Our target was a DHHA1 domain-containing protein from Streptomyces, possibly just one domain of it: LQAAAGLAESAKDIKGVADVTGQVPDGTTADDQRKLVLDVRGRNQGGRAAVVALFSGVNGKPLTVIATNEAARERGLMAGELVRTAAKSLGGGGGGKPDVAQGGGQNPAAVGEAVVAVERLVADTAK

The starting binder was this nanobody: QVQLVESGGGSVQAGGSLRLSCAASGVTDSIYGMGWFRQAPGKQREFVAAIDTYDGYPYYADSVKGRFTITRDNAKNTMYLQMDSLKPEDTAVYYCNAGEYFSFEPTDGYWGQGTQVTVSS

Predicted structure:
């Protein structure tokens, strides 16, 4: 996954949490998006808490996959909750494993709002 | 490995009700999403409803919202789809699906063999 290093380098710092947000090409399968999100998560340096949220479109509808590392989960950042927050903004639902979850919605125009919602939840949870 | 067994399909007149069941067995501790898809002849398999097995959050396709209710009994690893106010357009094979993720799209994961629902006008 050649894009993973660039995504990892684009991380923002949100109260000590490395937060990666990105879009992947529309039509990317959920499996491939999960592989990419896990690759990006694995590139986080220094044991810092990491949240990786990737967004795409399938048939004109948004799809998101979010992963967290162990350090993030120790601070209460759970992939399922982050995904449900993003999916609520997208007009849909989500869920999955504690470390990787996926979701989607109806409104592709709301991806920016979903990103903000995730960032807000990260900031509120991490303190 | 997970096995899914559907039951509860059948034939009803329009306006009637059916309740589908999907029992999961095997190594189910990594199942975080369960749901129902359906396929009418000549059409692609389409999403009907799903439930997050962690906190029970349900999601419905617009075409069934308000008429169908998905629930789960965690102790029995069984998911139910209560289908009320059935329409001829609901006629399809209904497939139970389970996997590590909640999904709106036909994806990998475990699938049942399907149960036929036929709604007569």

The site centered on the target's glycine-rich stretch from G92 to G96, with the charged residues D31, R34, K61, R84 and K97 around it. Glycines leave the backbone exposed, so a binder's side chains can lie directly against it. At the start, the binder's Y59, F102 and F104 covered this stretch, its D52 and D55 formed salt bridges with target R84, and its Y32, E100 and Y101 touched target K97.

Numbering runs sequentially along each chain, not by an antibody scheme, and every replacement was in the binder. All the structures and binding effects here were computed, and none was measured.

The first trial was Y101K, in CDR3, where the tyrosine lay against target R34, K97, V100 and Q102. The variant ranked lower, so the starting design remained the current lead. It could not be placed reliably on the target. A plausible reason is that lysine removed a broad ring and brought positive charge toward R34 and K97.

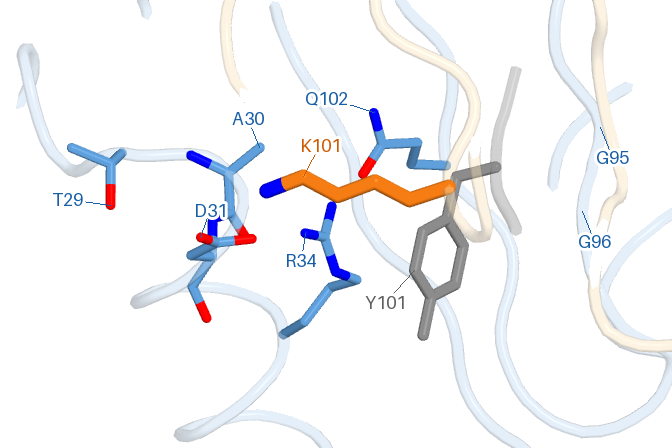
Y101K laid onto the earlier pose, with the old side chain gray, the new one orange, and target residues including D31, R34 and Q102 blue. Dashes in these pictures mark polar contacts in a single prediction; only those that persist from model to model count as bonds in the text.

Trial 2 combined Y101F/F104L, removing the hydroxyl from that same tyrosine and replacing a CDR3 ring that rested on target G92, G93 and G104. The pair was computed to be favorable and became the current lead. In a shifted pose, F101 kept R34 and Q102, while L104 kept G92 and G93. Binder D52 gained contact with target G95 and a hydrogen bond to the G96 backbone, and binder Y54 reached P98, although Y32 left G96 and E100 left K97. Better seating of CDR2 may explain the gain, but neither replacement can be credited alone.

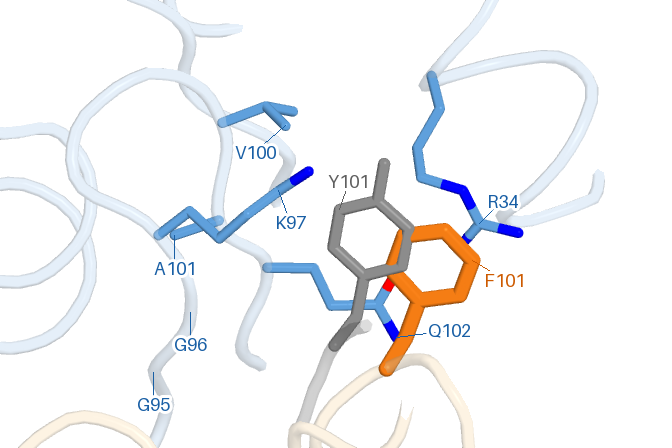
Y101F beside target R34, K97, V100 and Q102.

Next came Y57E/F101Q. Y57, in CDR2, leaned on target R84, and F101 on R34 and Q102. This trial ranked below the current lead and gave no dependable pose. Glutamate might seem a natural partner for R84, which casts suspicion on the loss of the ring at 101, but the two effects were not separated.

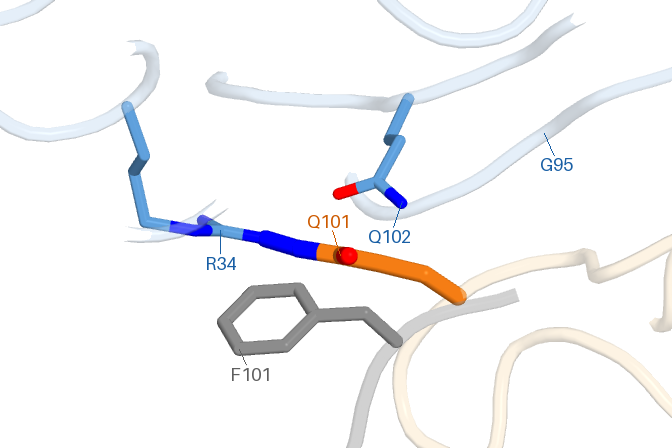
F101Q with target R34, G95 and Q102.

In trial 4, E105Q neutralized a CDR3 glutamate that lay against target K61 and formed a salt bridge with it. The replacement was predicted to be deleterious. Glutamine still touched K61, but the salt bridge was gone. Since these side chains are so similar in shape, the charge was probably what mattered.

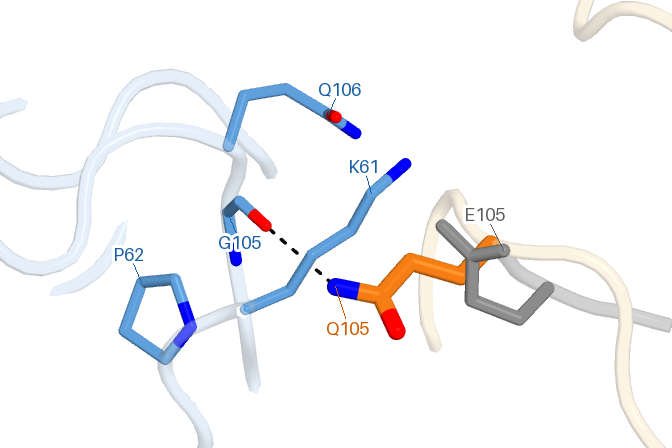
E105Q near target K61, P62 and Q106.

Trial 5 was Y59F. This CDR2 tyrosine touched target R84, G93 and G94 and hydrogen-bonded to the G94 backbone. The change was predicted to be roughly neutral and was not carried forward. Phenylalanine retained only the contact with G93, suggesting that the hydrogen bond had offered little net benefit, perhaps because water could satisfy the same groups.

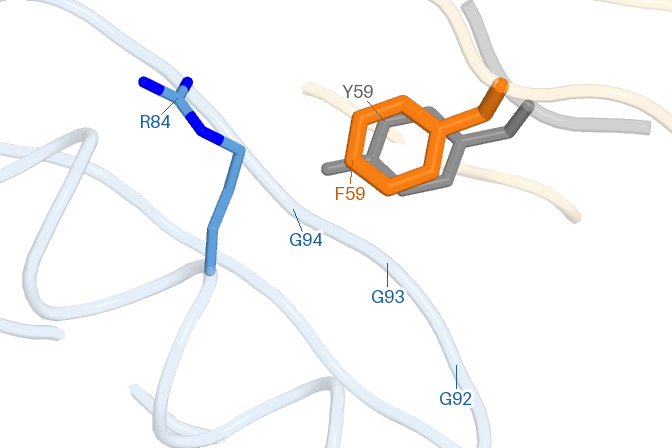
Y59F alongside target R84 and G92 to G94.

Trial 6, Y57E/F101T, again replaced the ring on target R84 and the ring on R34 and Q102. It ranked far lower than the current lead, and no trustworthy pose emerged. With Y57E common to both, threonine appeared to suit position 101 even less than glutamine had, possibly because a short, branched side chain covers less of that surface.

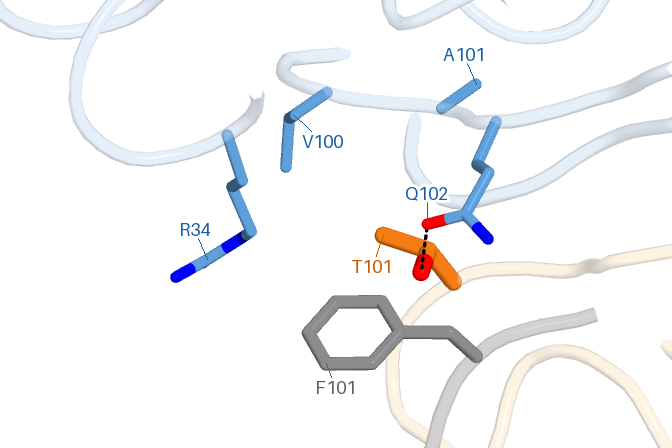
F101T with target R34, V100, A101 and Q102.

Then came D52H, in CDR2. The aspartate paired with target R84, touched G95 and hydrogen-bonded to the G96 backbone. This replacement was computed to be strongly unfavorable, and the binder's placement became uncertain. Histidine is larger and lacks the negative charge, so it probably could not serve both the arginine and the backbone.

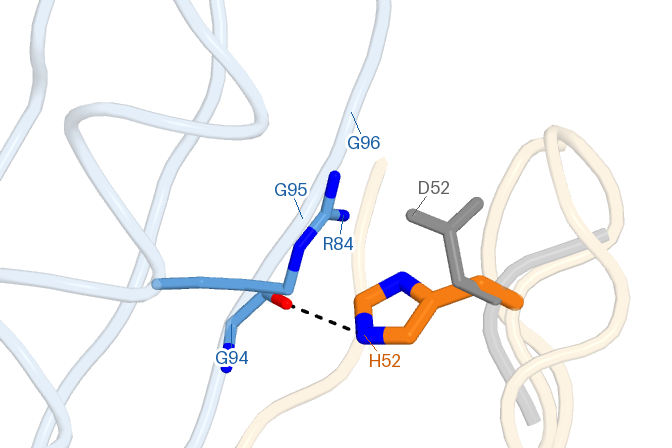
D52H beside target R84 and G94 to G96.

Trial 8 made the single replacement Y57Q, at the tyrosine resting on target R84. It ranked about level with the current lead, which stayed in place. Glutamine found no lasting partner, and the pose moved. Binder D52 lost its contacts with G95 and G96, and Y54 lost P98, while Y32 reached G96, Y59 reached G92, and E100 formed a salt bridge with K97. These changes may have offset one another, and the ring at 57 seemed dispensable.

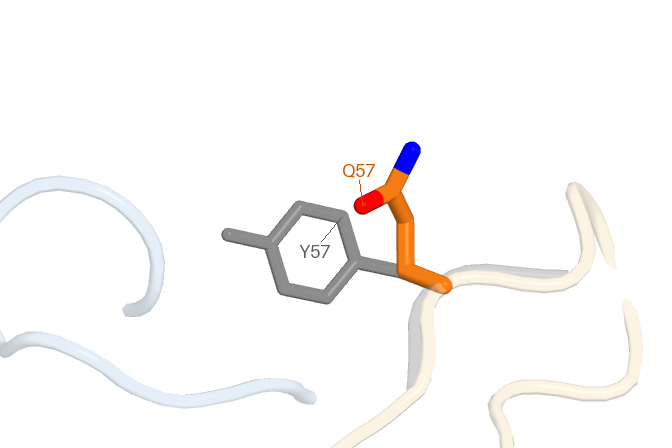
Y57Q with the old binder laid onto the new pose and no target residue near enough to draw.

In trial 9, L104N put a polar side chain of similar size in place of the leucine on target G92 and G93. The result ranked lower. The pose shifted, and asparagine only grazed those glycines and G104 to Q106. Binder Y32 gained G96, while D52 lost G95. This patch seemed to prefer a nonpolar cover, perhaps because an amide gives up bound water without finding good hydrogen bonds in return.

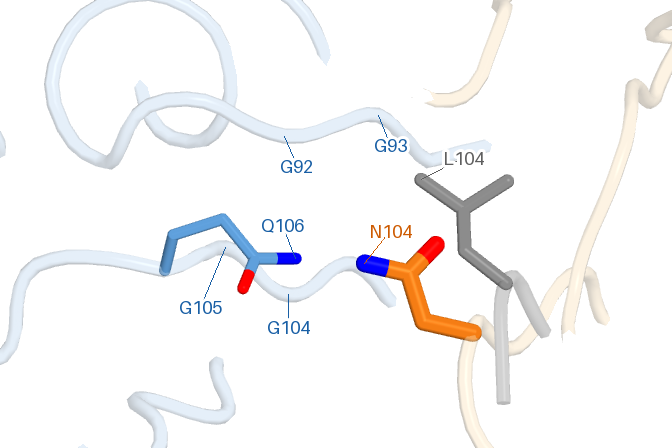
L104N near target G92, G93 and G104 to Q106.

Trial 10 was Y54K/F101L. The CDR2 tyrosine had touched target P98, and the phenylalanine R34 and Q102. Together they were predicted to be strongly deleterious, leaving no reliable pose to inspect. Leucine may have been a poor substitute for a flat ring, or lysine may have been unwelcome at a site rich in positive charge.

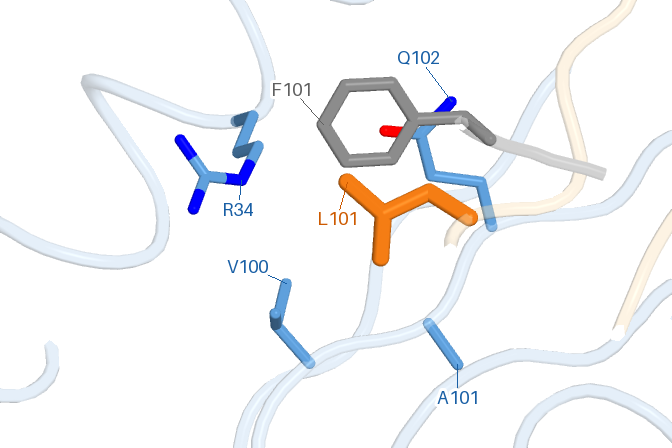
F101L with target R34, V100, A101 and Q102.

Trial 11 brought Y32T, in CDR1, where the tyrosine rested against target K97. This variant ranked far higher and became the current lead, now carrying Y32T/Y101F/F104L. Threonine also touched K97, so the contacts did not explain the gain. A smaller side chain may have fitted more easily there, but that is conjecture.

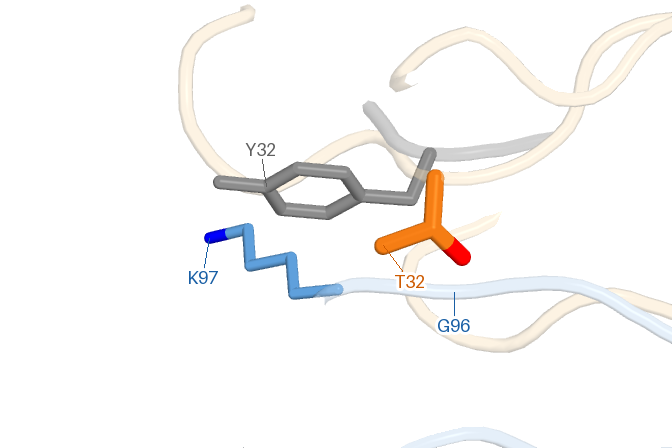
Y32T beside target G96 and K97.

With Y57R, trial 12 returned to the tyrosine on target R84. The replacement was computed to be unfavorable. Arginine formed a salt bridge with target E81, but also lay against the positively charged R84. Binder Y59 lost R84 and its hydrogen bond to G94, and E105 lost a hydrogen bond to Q106. Repulsion and these disturbances probably outweighed both the salt bridge and the new contacts of Y59 with G92 and F101 with V100.

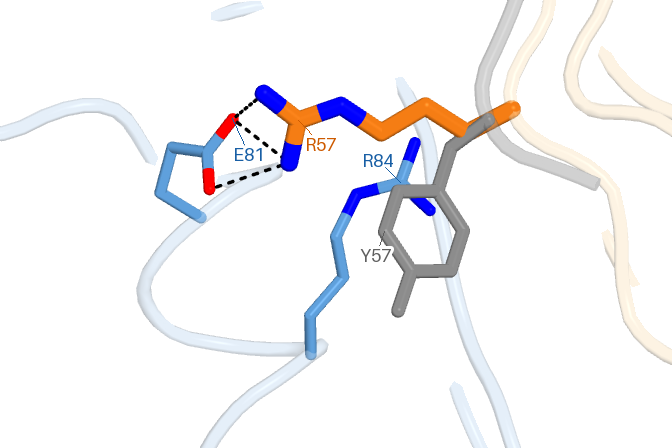
Y57R with target E81 and R84.

Trial 13, F102Y, added a hydroxyl to the CDR3 ring lying across target G93, G94 and G95, at a residue that also made a backbone hydrogen bond to target Q102. It ranked far below the current lead. In a shifted pose, the tyrosine lay against L63, Q102, G103 and G104, hydrogen-bonding to Q102 and, backbone to backbone, to G93. Binder T32 lost K97, and F101 lost R34. The original seat on the glycines probably had no room for a hydroxyl.

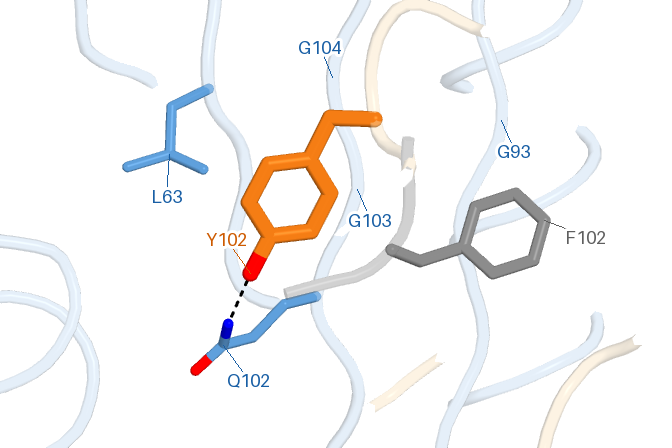
F102Y with the old binder laid onto the new pose, near target L63, G93 and Q102 to G104.

Trial 14 paired S30D/S103G. S30, in CDR1, only brushed target K97, and S103, in CDR3, only brushed Q102. The combination was computed to be strongly unfavorable. D30 made no persistent contact, while G103 formed a backbone hydrogen bond with G93 as the pose moved. Binder E100 paired with R34 but approached the like-charged D31, and F101 traded R34 for G94. T32 also lost K97, and F102 lost G93. Glycine may have loosened CDR3, though the aspartate could share the blame.

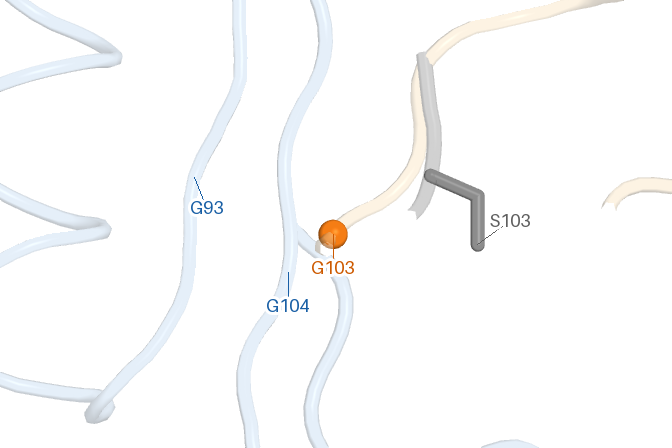
S103G with the old binder laid onto the new pose, beside target G93 and G104.

In trial 15, D108E lengthened a CDR3 aspartate that had no stable contact with the target. It was predicted to be beneficial and was kept. Glutamate formed a salt bridge with target R34, although it also sat near the negative D31. The extra methylene probably provided enough reach for the attraction to outweigh the repulsion.

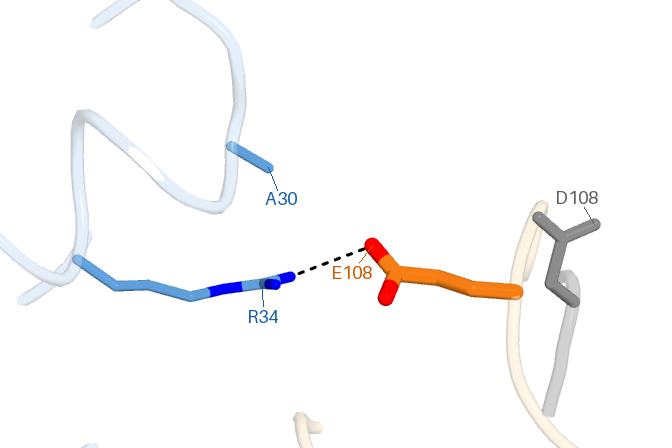
D108E near target A30 and R34.

That made Y32T/Y101F/F104L/D108E the best design overall. It ranked far higher than the start, with a confidently predicted interface, and had this sequence: QVQLVESGGGSVQAGGSLRLSCAASGVTDSITGMGWFRQAPGKQREFVAAIDTYDGYPYYADSVKGRFTITRDNAKNTMYLQMDSLKPEDTAVYYCNAGEFFSLEPTEGYWGQGTQVTVSS

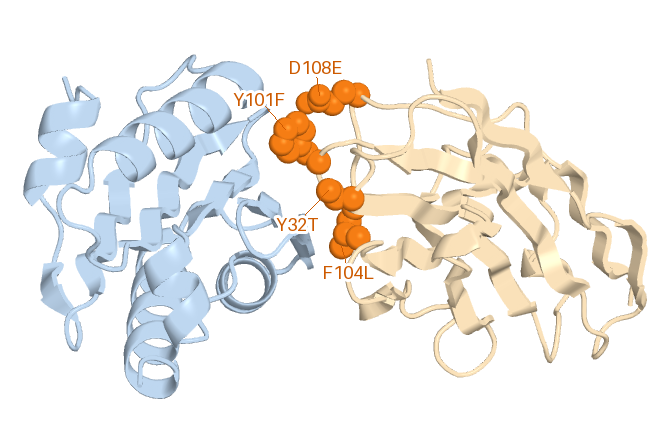
The whole final complex, with the target pale blue, the binder pale orange, and side chains that differ from the start as orange spheres.

So what did this target want from a binder? The predictions favored nonpolar cover on its exposed glycines, with phenylalanine at binder position 102 and leucine at 104, and probably an aromatic ring at 101 against target R34 and Q102. Around that center they favored acids facing the target's positive charges: D52 at R84, alongside the untested D55, then E105 at K61, and the longer E108 at R34. Threonine was much preferred to tyrosine at 32, while the hydroxyl at 59 and the ring at 57 appeared optional.

They disfavored positive charge at 57 or 101, loss of the acid at 52 or 105, a hydroxyl on the ring at 102, and asparagine at 104. They also argued for care with the serines at 30 and 103, because even residues that hardly touched the target could not be assumed free to change.